User: An arginine on a loop of the target, the EthD domain-containing protein from Sphingomonadales, forms a salt bridge with this minibinder. Here are the sequences.

Target: MTVTVITLLKRREGMSREDFRDYYETSHRHIGEKVLSGYATRYVRRFLTPTDGVDQTCDADVVMEIDFPDEATRDACFAAMGDPETIAMIVEDEKKLFDRSRIRTFSVTEAVSDLPPVG

Starting binder: SEEEEEEEEEREEIREEFEELIEELEEKIEEEEEDDELIRKVLEALKLLLETFDEMNLNLEQVKVILKELREKLDEDDYEEIRIIIGDFFLNV

Here is the predicted structure of the unmutated complex.
Amino acid sequence: MTVTVITLLKRREGMSREDFRDYYETSHRHIGEKVLSGYATRYVRRFLTPTDGVDQTCDADVVMEIDFPDEATRDACFAAMGDPETIAMIVEDEKKLFDRSRIRTFSVTEAVSDLPPVG
Amino acid sequence: SEEEEEEEEEREEIREEFEELIEELEEKIEEEEEDDELIRKVLEALKLLLETFDEMNLNLEQVKVILKELREKLDEDDYEEIRIIIGDFFLNV
Repeated sequence: MTVTVITLLKRREGMSREDFRDYYETSHRHIGEKVLSGYATRYVRRFLTPTDGVDQTCDADVVMEIDFPDEATRDACFAAMGDPETIAMIVEDEKKLFDRSRIRTFSVTEAVSDLPPVG
Repeated sequence: SEEEEEEEEEREEIREEFEELIEELEEKIEEEEEDDELIRKVLEALKLLLETFDEMNLNLEQVKVILKELREKLDEDDYEEIRIIIGDFFLNV
């Protein structure tokens, strides 16, 4: 049974959304891929733009999703992440793009509707 | 203010708990006949967590929950679970 972790992240002060996305996808993402390889089945960054054009402090700039095949694999990934060299590498890069005081992580309970096909 | 003083006292209590966990891990390393790389890495990871607490205004109730879990697992000598708890906190990719 797939296990999903969601993290809400805010760009650091002084960074535009475009620069945040560019840095995340050209640099931070590669760190994530290295750490998650062998454990996660999906690693998704959903970059958010307010539809009303209003930038609020409480808004996240990205919804990041990690899917694992089961809890044991998720826990193995967490254990590997608990390595001090890995922690230091990730933290150093987090300082370049995130407001670290606004990182929020959630476990997910998913409910899915069966909808008729489009068309 | 009284609220600021109470928060500072709470932060100091949390720091003391971090330091107690660290000291206990250091003692276990000195007392163990066999070199245990896992315990040494757990100690280093815990020190990084304390540094993060010192650098940031983390939610104190959240930190207390983490510390309680760490204390329980340390008392059980469950170092792998301690790694999981710390790794969970730091997985921000």

What else makes up the interface?

Reply: Binder helix 2 runs from target D83 and P84 to that arginine, R100. Helix 4 lies against target F78 and A79, and the binder's tail reaches in among target Y24, L36, Y43 and E94. All structures and changes in binding here are predictions, not measurements. Each step is compared with the parent sequence, the best design so far.

User: What does G87V+D88I+N92R do?

Reply: It ranks far worse. In helix 4, V87 presses on target F78 and M81, which glycine only grazes, while I88 stays on F78. In the tail, R92 trades asparagine's hydrogen bond to the target E94 side chain for a backbone one, and F90 leaves target I87 and V91. Crowding may be responsible.

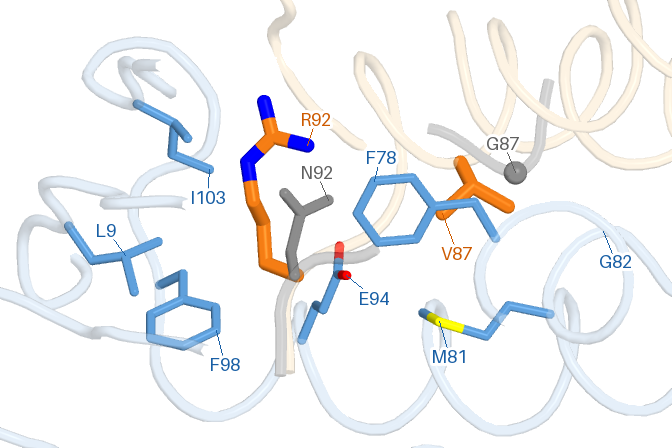
N92R and G87V near target E94, F78 and M81, with old side chains gray, new ones orange and target residues blue. Each close-up shows one of several predicted models, with close polar atoms joined by dashes; the text counts only contacts that most of the models share.

User: And A45L+I84S+N92V?

Reply: Computed binding goes down sharply. L45 in helix 2 adds packing on target G82, D83 and P84, but S84 in helix 4 gives up target D75 and F78. V92 has no polar side chain, and its hydrogen bonds to target H28 and E94 disappear. These losses plausibly outweigh the gain.

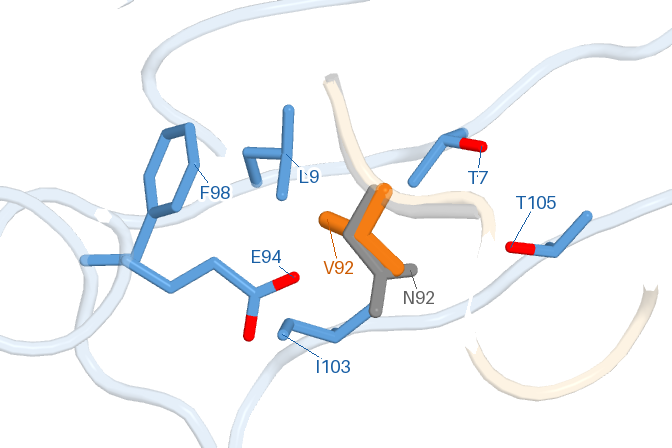
N92V with target E94, F98 and I103.

User: How about M56Q+G87V+F90G?

Reply: It underperforms badly in silico. Q56, in the loop after helix 2, loses methionine's packing on target R100 and S101. G90 gains a backbone hydrogen bond to R100 but has no ring to cover target I87 and V91. V87 again meets target F78, and binder L91 loses that contact, suggesting competition for space.

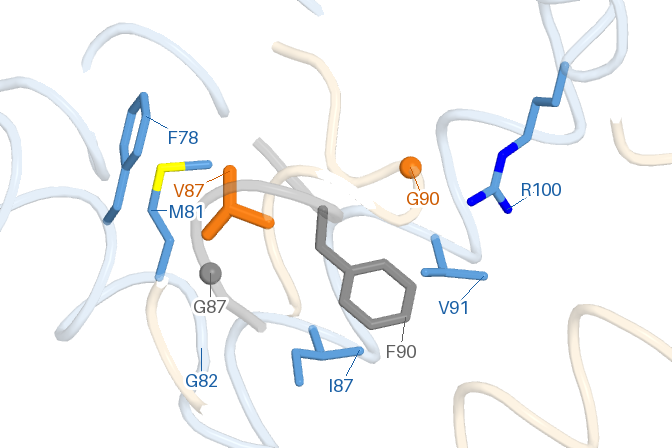
F90G and G87V with target F78, M81, I87, V91 and R100.

User: What happens with E55S+L91I+V93L?

Reply: This is predicted to be neutral, so the parent sequence stays. S55 in helix 2 drops the salt bridge to target R100. I91 keeps target I66, F78 and M81 but loses L36, while L93 retains valine's contacts and adds target V35. The pocket seems to accept similar aliphatic side chains.

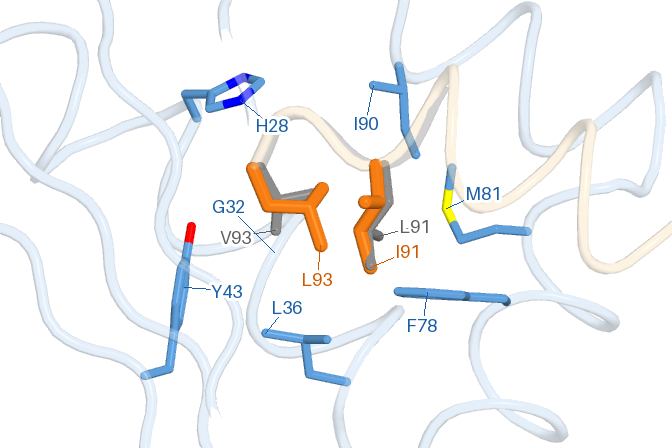
V93L and L91I with target L36, Y43, F78 and M81.

User: What about A45I+M56K+I84K?

Reply: It ranks much worse, and no reliable pose emerges. Lysines replace the nonpolar residues lying on target R100 and F78, and I45 adds bulk near target G82. Charge repulsion or crowding could contribute, but there are no dependable contacts to check.

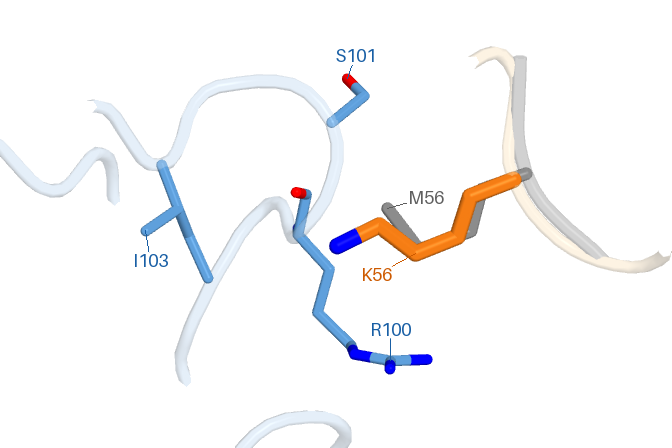
M56K laid onto the earlier design's pose, near target R100 and S101.

User: And G87Q+L91V+V93N?

Reply: The prediction is strongly deleterious, with the binder's placement uncertain. Q87 adds bulk beside target M81, V91 shortens a side chain that reaches target I66, and N93 puts an amide where valine meets target L36 and I90. Poorer hydrophobic filling is one possible cause.

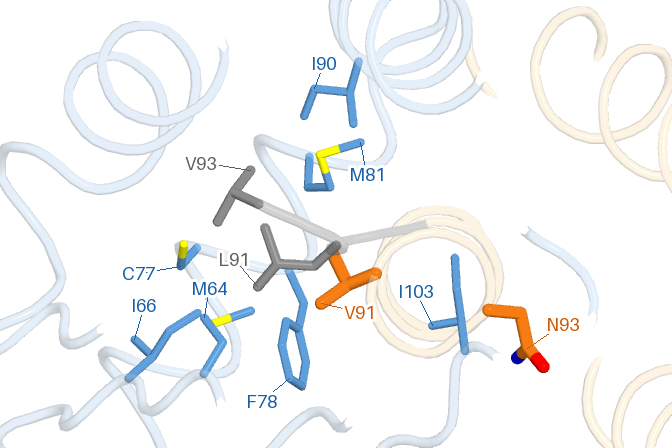
V93N and L91V laid onto the earlier design's pose, near target I66, F78, M81 and I90.

User: How does E55A+V93F fare?

Reply: It ranks worse. A55 cannot form the salt bridge to target R100. F93 keeps the backbone hydrogen bonds to target Y24 and Y43 and also reaches I31, V35 and M81. Since serine at 55 appears in a neutral step, the ring may be too large, though it is not tested alone.

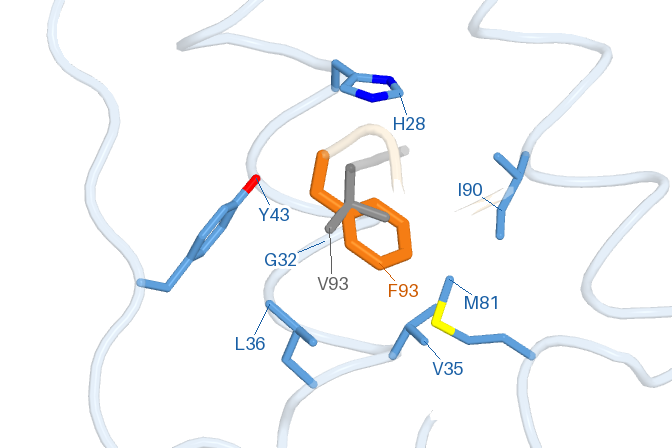
V93F with target V35, L36, Y43 and M81.

User: What does A45S+L58E+D88A do?

Reply: It outperforms the parent sequence in silico and takes its place. Where alanine only brushes the target, S45 hydrogen-bonds to the backbone of G82. A88 still packs on target F78, without holding a charge against the ring. Loop position 58 has no steady contact before or after. The new bond and the removed charge may both help.

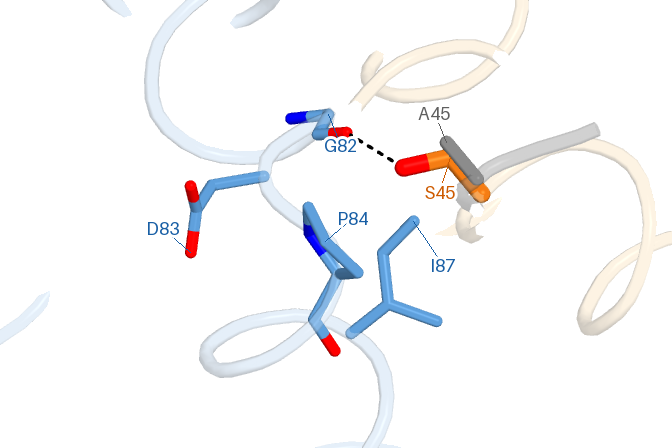
A45S with target G82, D83, P84 and I87.

User: And K41V+S45Y+G87L?

Reply: Computed binding drops steeply. V41 in helix 2 loses lysine's salt bridge to target D83 and its packing on P84. Y45 keeps the bond to target G82, but it and L87 both press on target G82 and I87. The pose shifts, perhaps to make room.

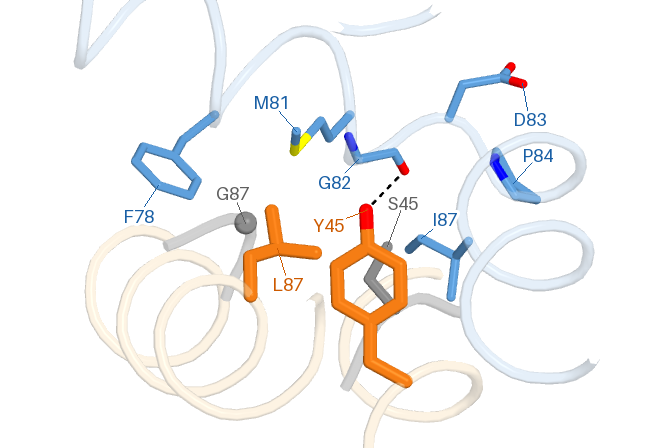
S45Y and G87L with target G82, P84 and I87.

User: What about E80A+I84V+F90L?

Reply: The ranking is essentially unchanged, and nothing carries forward. In helix 4, E80 has only a glancing contact with target A79 to lose, and V84 keeps target F78 and A79 but not D75. L90 loses target M81, still covers I87 and V91, and adds a backbone bond to R100. Smaller hydrophobic residues appear adequate here.

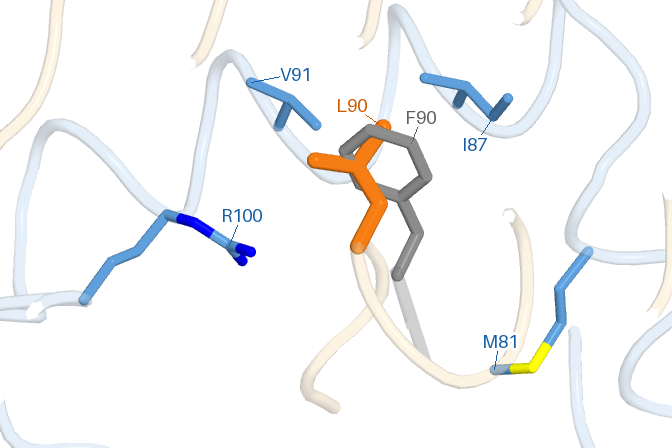
F90L with target M81, I87, V91 and R100.

User: And L48V+E58I?

Reply: The pair is predicted to be neutral and is not kept. In helix 2, leucine rests on target P84 and I87, whereas valine scarcely reaches I87. Neither residue at 58 holds a steady contact. That stretch of packing seems to have some slack.

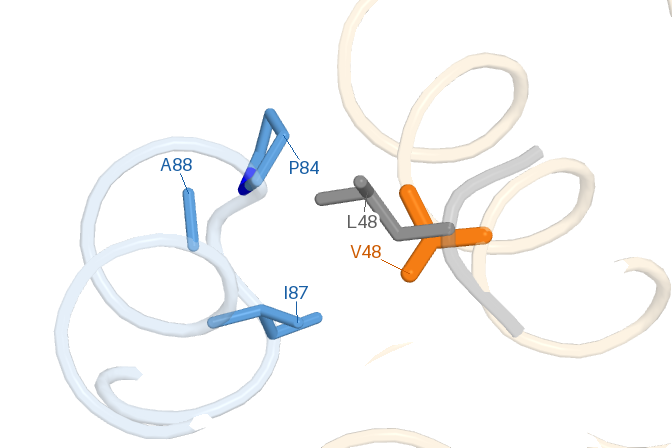
L48V with target P84, I87 and A88.

User: How does K41Y+N92H do?

Reply: It ranks far worse. Y41 stays on target P84 but cannot form the salt bridge with D83. H92 preserves asparagine's contacts with target H28, E94 and I103, while binder L91 loses target L36. The missing charge pair is a plausible cause, although histidine's bulk could also matter.

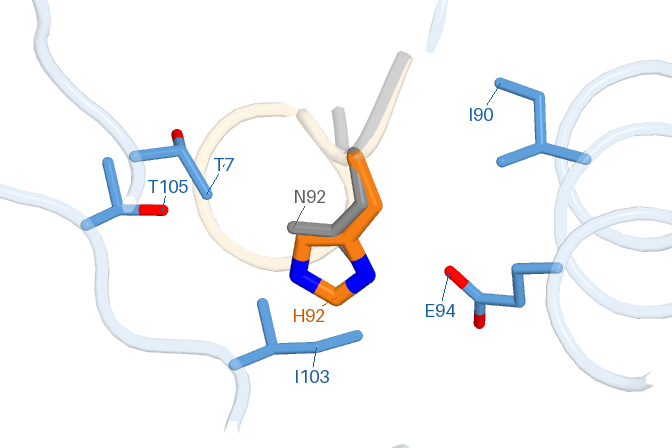
N92H with target E94, I103 and T105.

User: What happens with E55D+E80R+A88Q?

Reply: It underperforms severely in silico and yields no trustworthy pose. D55 shortens the glutamate that pairs with target K95 and R100, R80 reverses a charge near target A79, and Q88 puts a longer, polar group by target F78. Their effects cannot be separated.

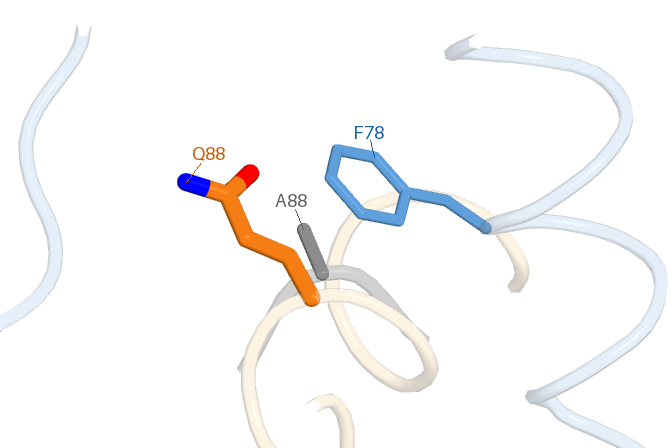
A88Q beside target F78.

User: And E58R+V93N?

Reply: Computed binding goes down a long way. Position 58 still has no steady partner. N93 leaves the pocket of target G32, L36 and Y43 and loses the backbone bonds to Y24 and Y43, while the tail moves toward target T105. This suggests that a nonpolar side chain holds the terminus in place.

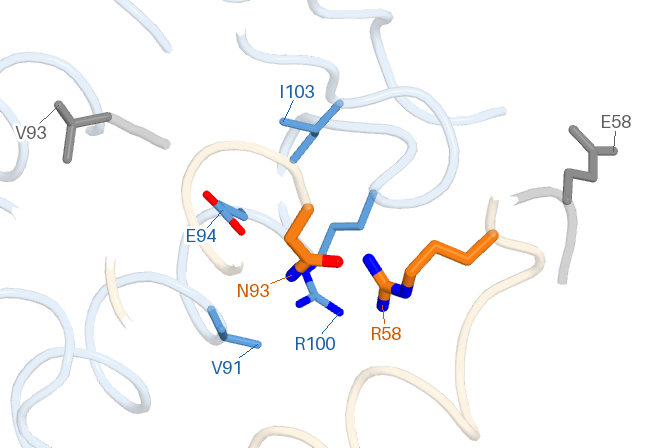
V93N and E58R near target V91, E94, R100 and I103, with the old binder laid onto the new pose.

User: What about E55K+R83Q?

Reply: It is predicted to be deleterious. K55 replaces salt bridges to target K95 and R100 with a positive charge close to K95, which probably repels. In helix 4, Q83 exchanges arginine's hydrogen bond to the target A79 backbone for packing on A79 and G82.

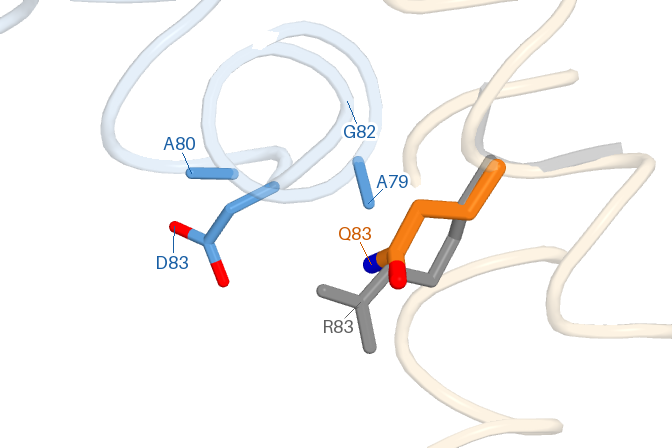
R83Q with target A79, G82 and D83.

User: And S45I+R83N?

Reply: This ranks much worse. I45 packs on target G82, P84 and I87 but loses serine's hydrogen bond. N83 loses the bond to target A79 and hardly reaches the surface. The salt bridges from binder K41 and E55 also break, possibly because isoleucine nudges helix 2 away.

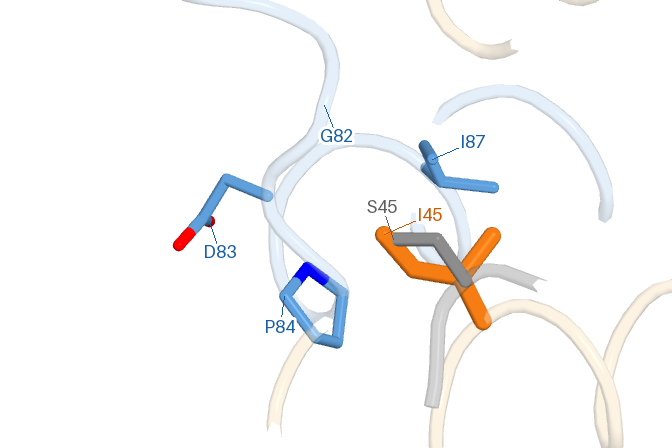
S45I with target G82, P84 and I87.

User: How does T52I+R83L fare?

Reply: Computed binding goes up, and this becomes the parent sequence. In helix 2, threonine only skims target R100, whereas I52 packs on target V91. L83 trades the hydrogen bond for packing on target A79 and G82. Binder N57 gains a backbone bond with target S101, though E55 loses R100. Better nonpolar coverage may explain the gain, but neither substitution is isolated.

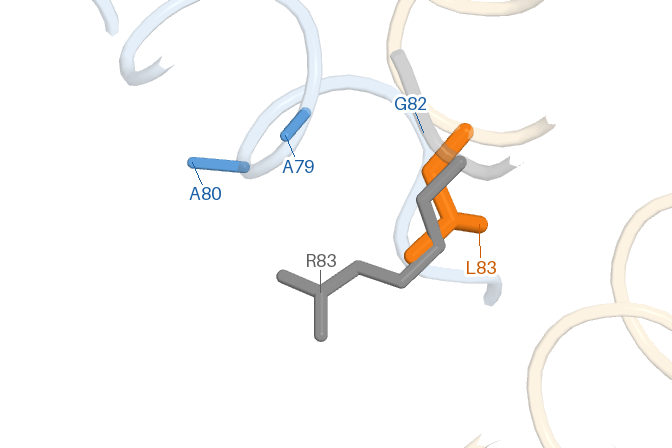
R83L with target A79, A80 and G82.

User: And E19I+E32M?

Reply: It ranks worse. Both binder positions lie in helix 1, with no steady target contact before or after. Some contacts shift elsewhere, including loss of the backbone bond from binder F90 to target R100, but they do not clearly explain the result.

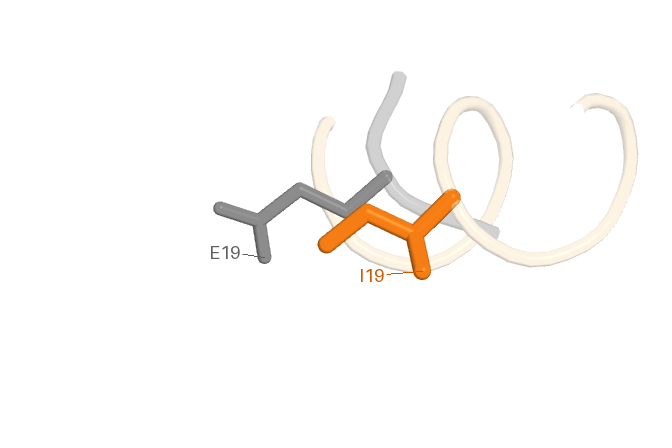
E19I, with no target residue close enough to draw.

User: Which design is best overall, and what does this target want?

Reply: The best carries A45S+T52I+L58E+R83L+D88A and ranks far better than the start, with a confidently predicted interface.

Final binder: SEEEEEEEEEREEIREEFEELIEELEEKIEEEEEDDELIRKVLESLKLLLEIFDEMNENLEQVKVILKELREKLDEDDYEEILIIIGAFFLNV

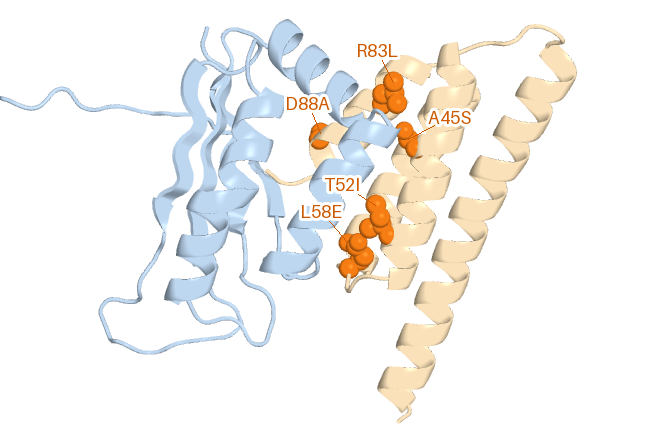
The final complex, with the target pale blue, the binder pale orange and side chains that differ from the start as orange spheres.

The predictions favor an aliphatic tail: leucine or isoleucine at binder 91 against target M81, and valine or leucine at 93 against target L36 and Y43. They favor keeping N92, which hydrogen-bonds to target E94, and a hydrophobic residue at 90.

Along the binder's helices, they favor K41 opposite target D83, a small hydrogen-bonding serine at 45, and glycine at 87. Nonpolar side chains suit 52, 83 and 84, as does alanine at 88. In the best design, E55, M56 and E58 meet the basic patch of target K95 and R100, although the acids appear replaceable.

The predictions disfavor bulk at binder 45 and 87, asparagine or phenylalanine at 93, losing the charge at 41, and lysine facing the basic patch. Because every step combines substitutions, these preferences for single positions remain inferences.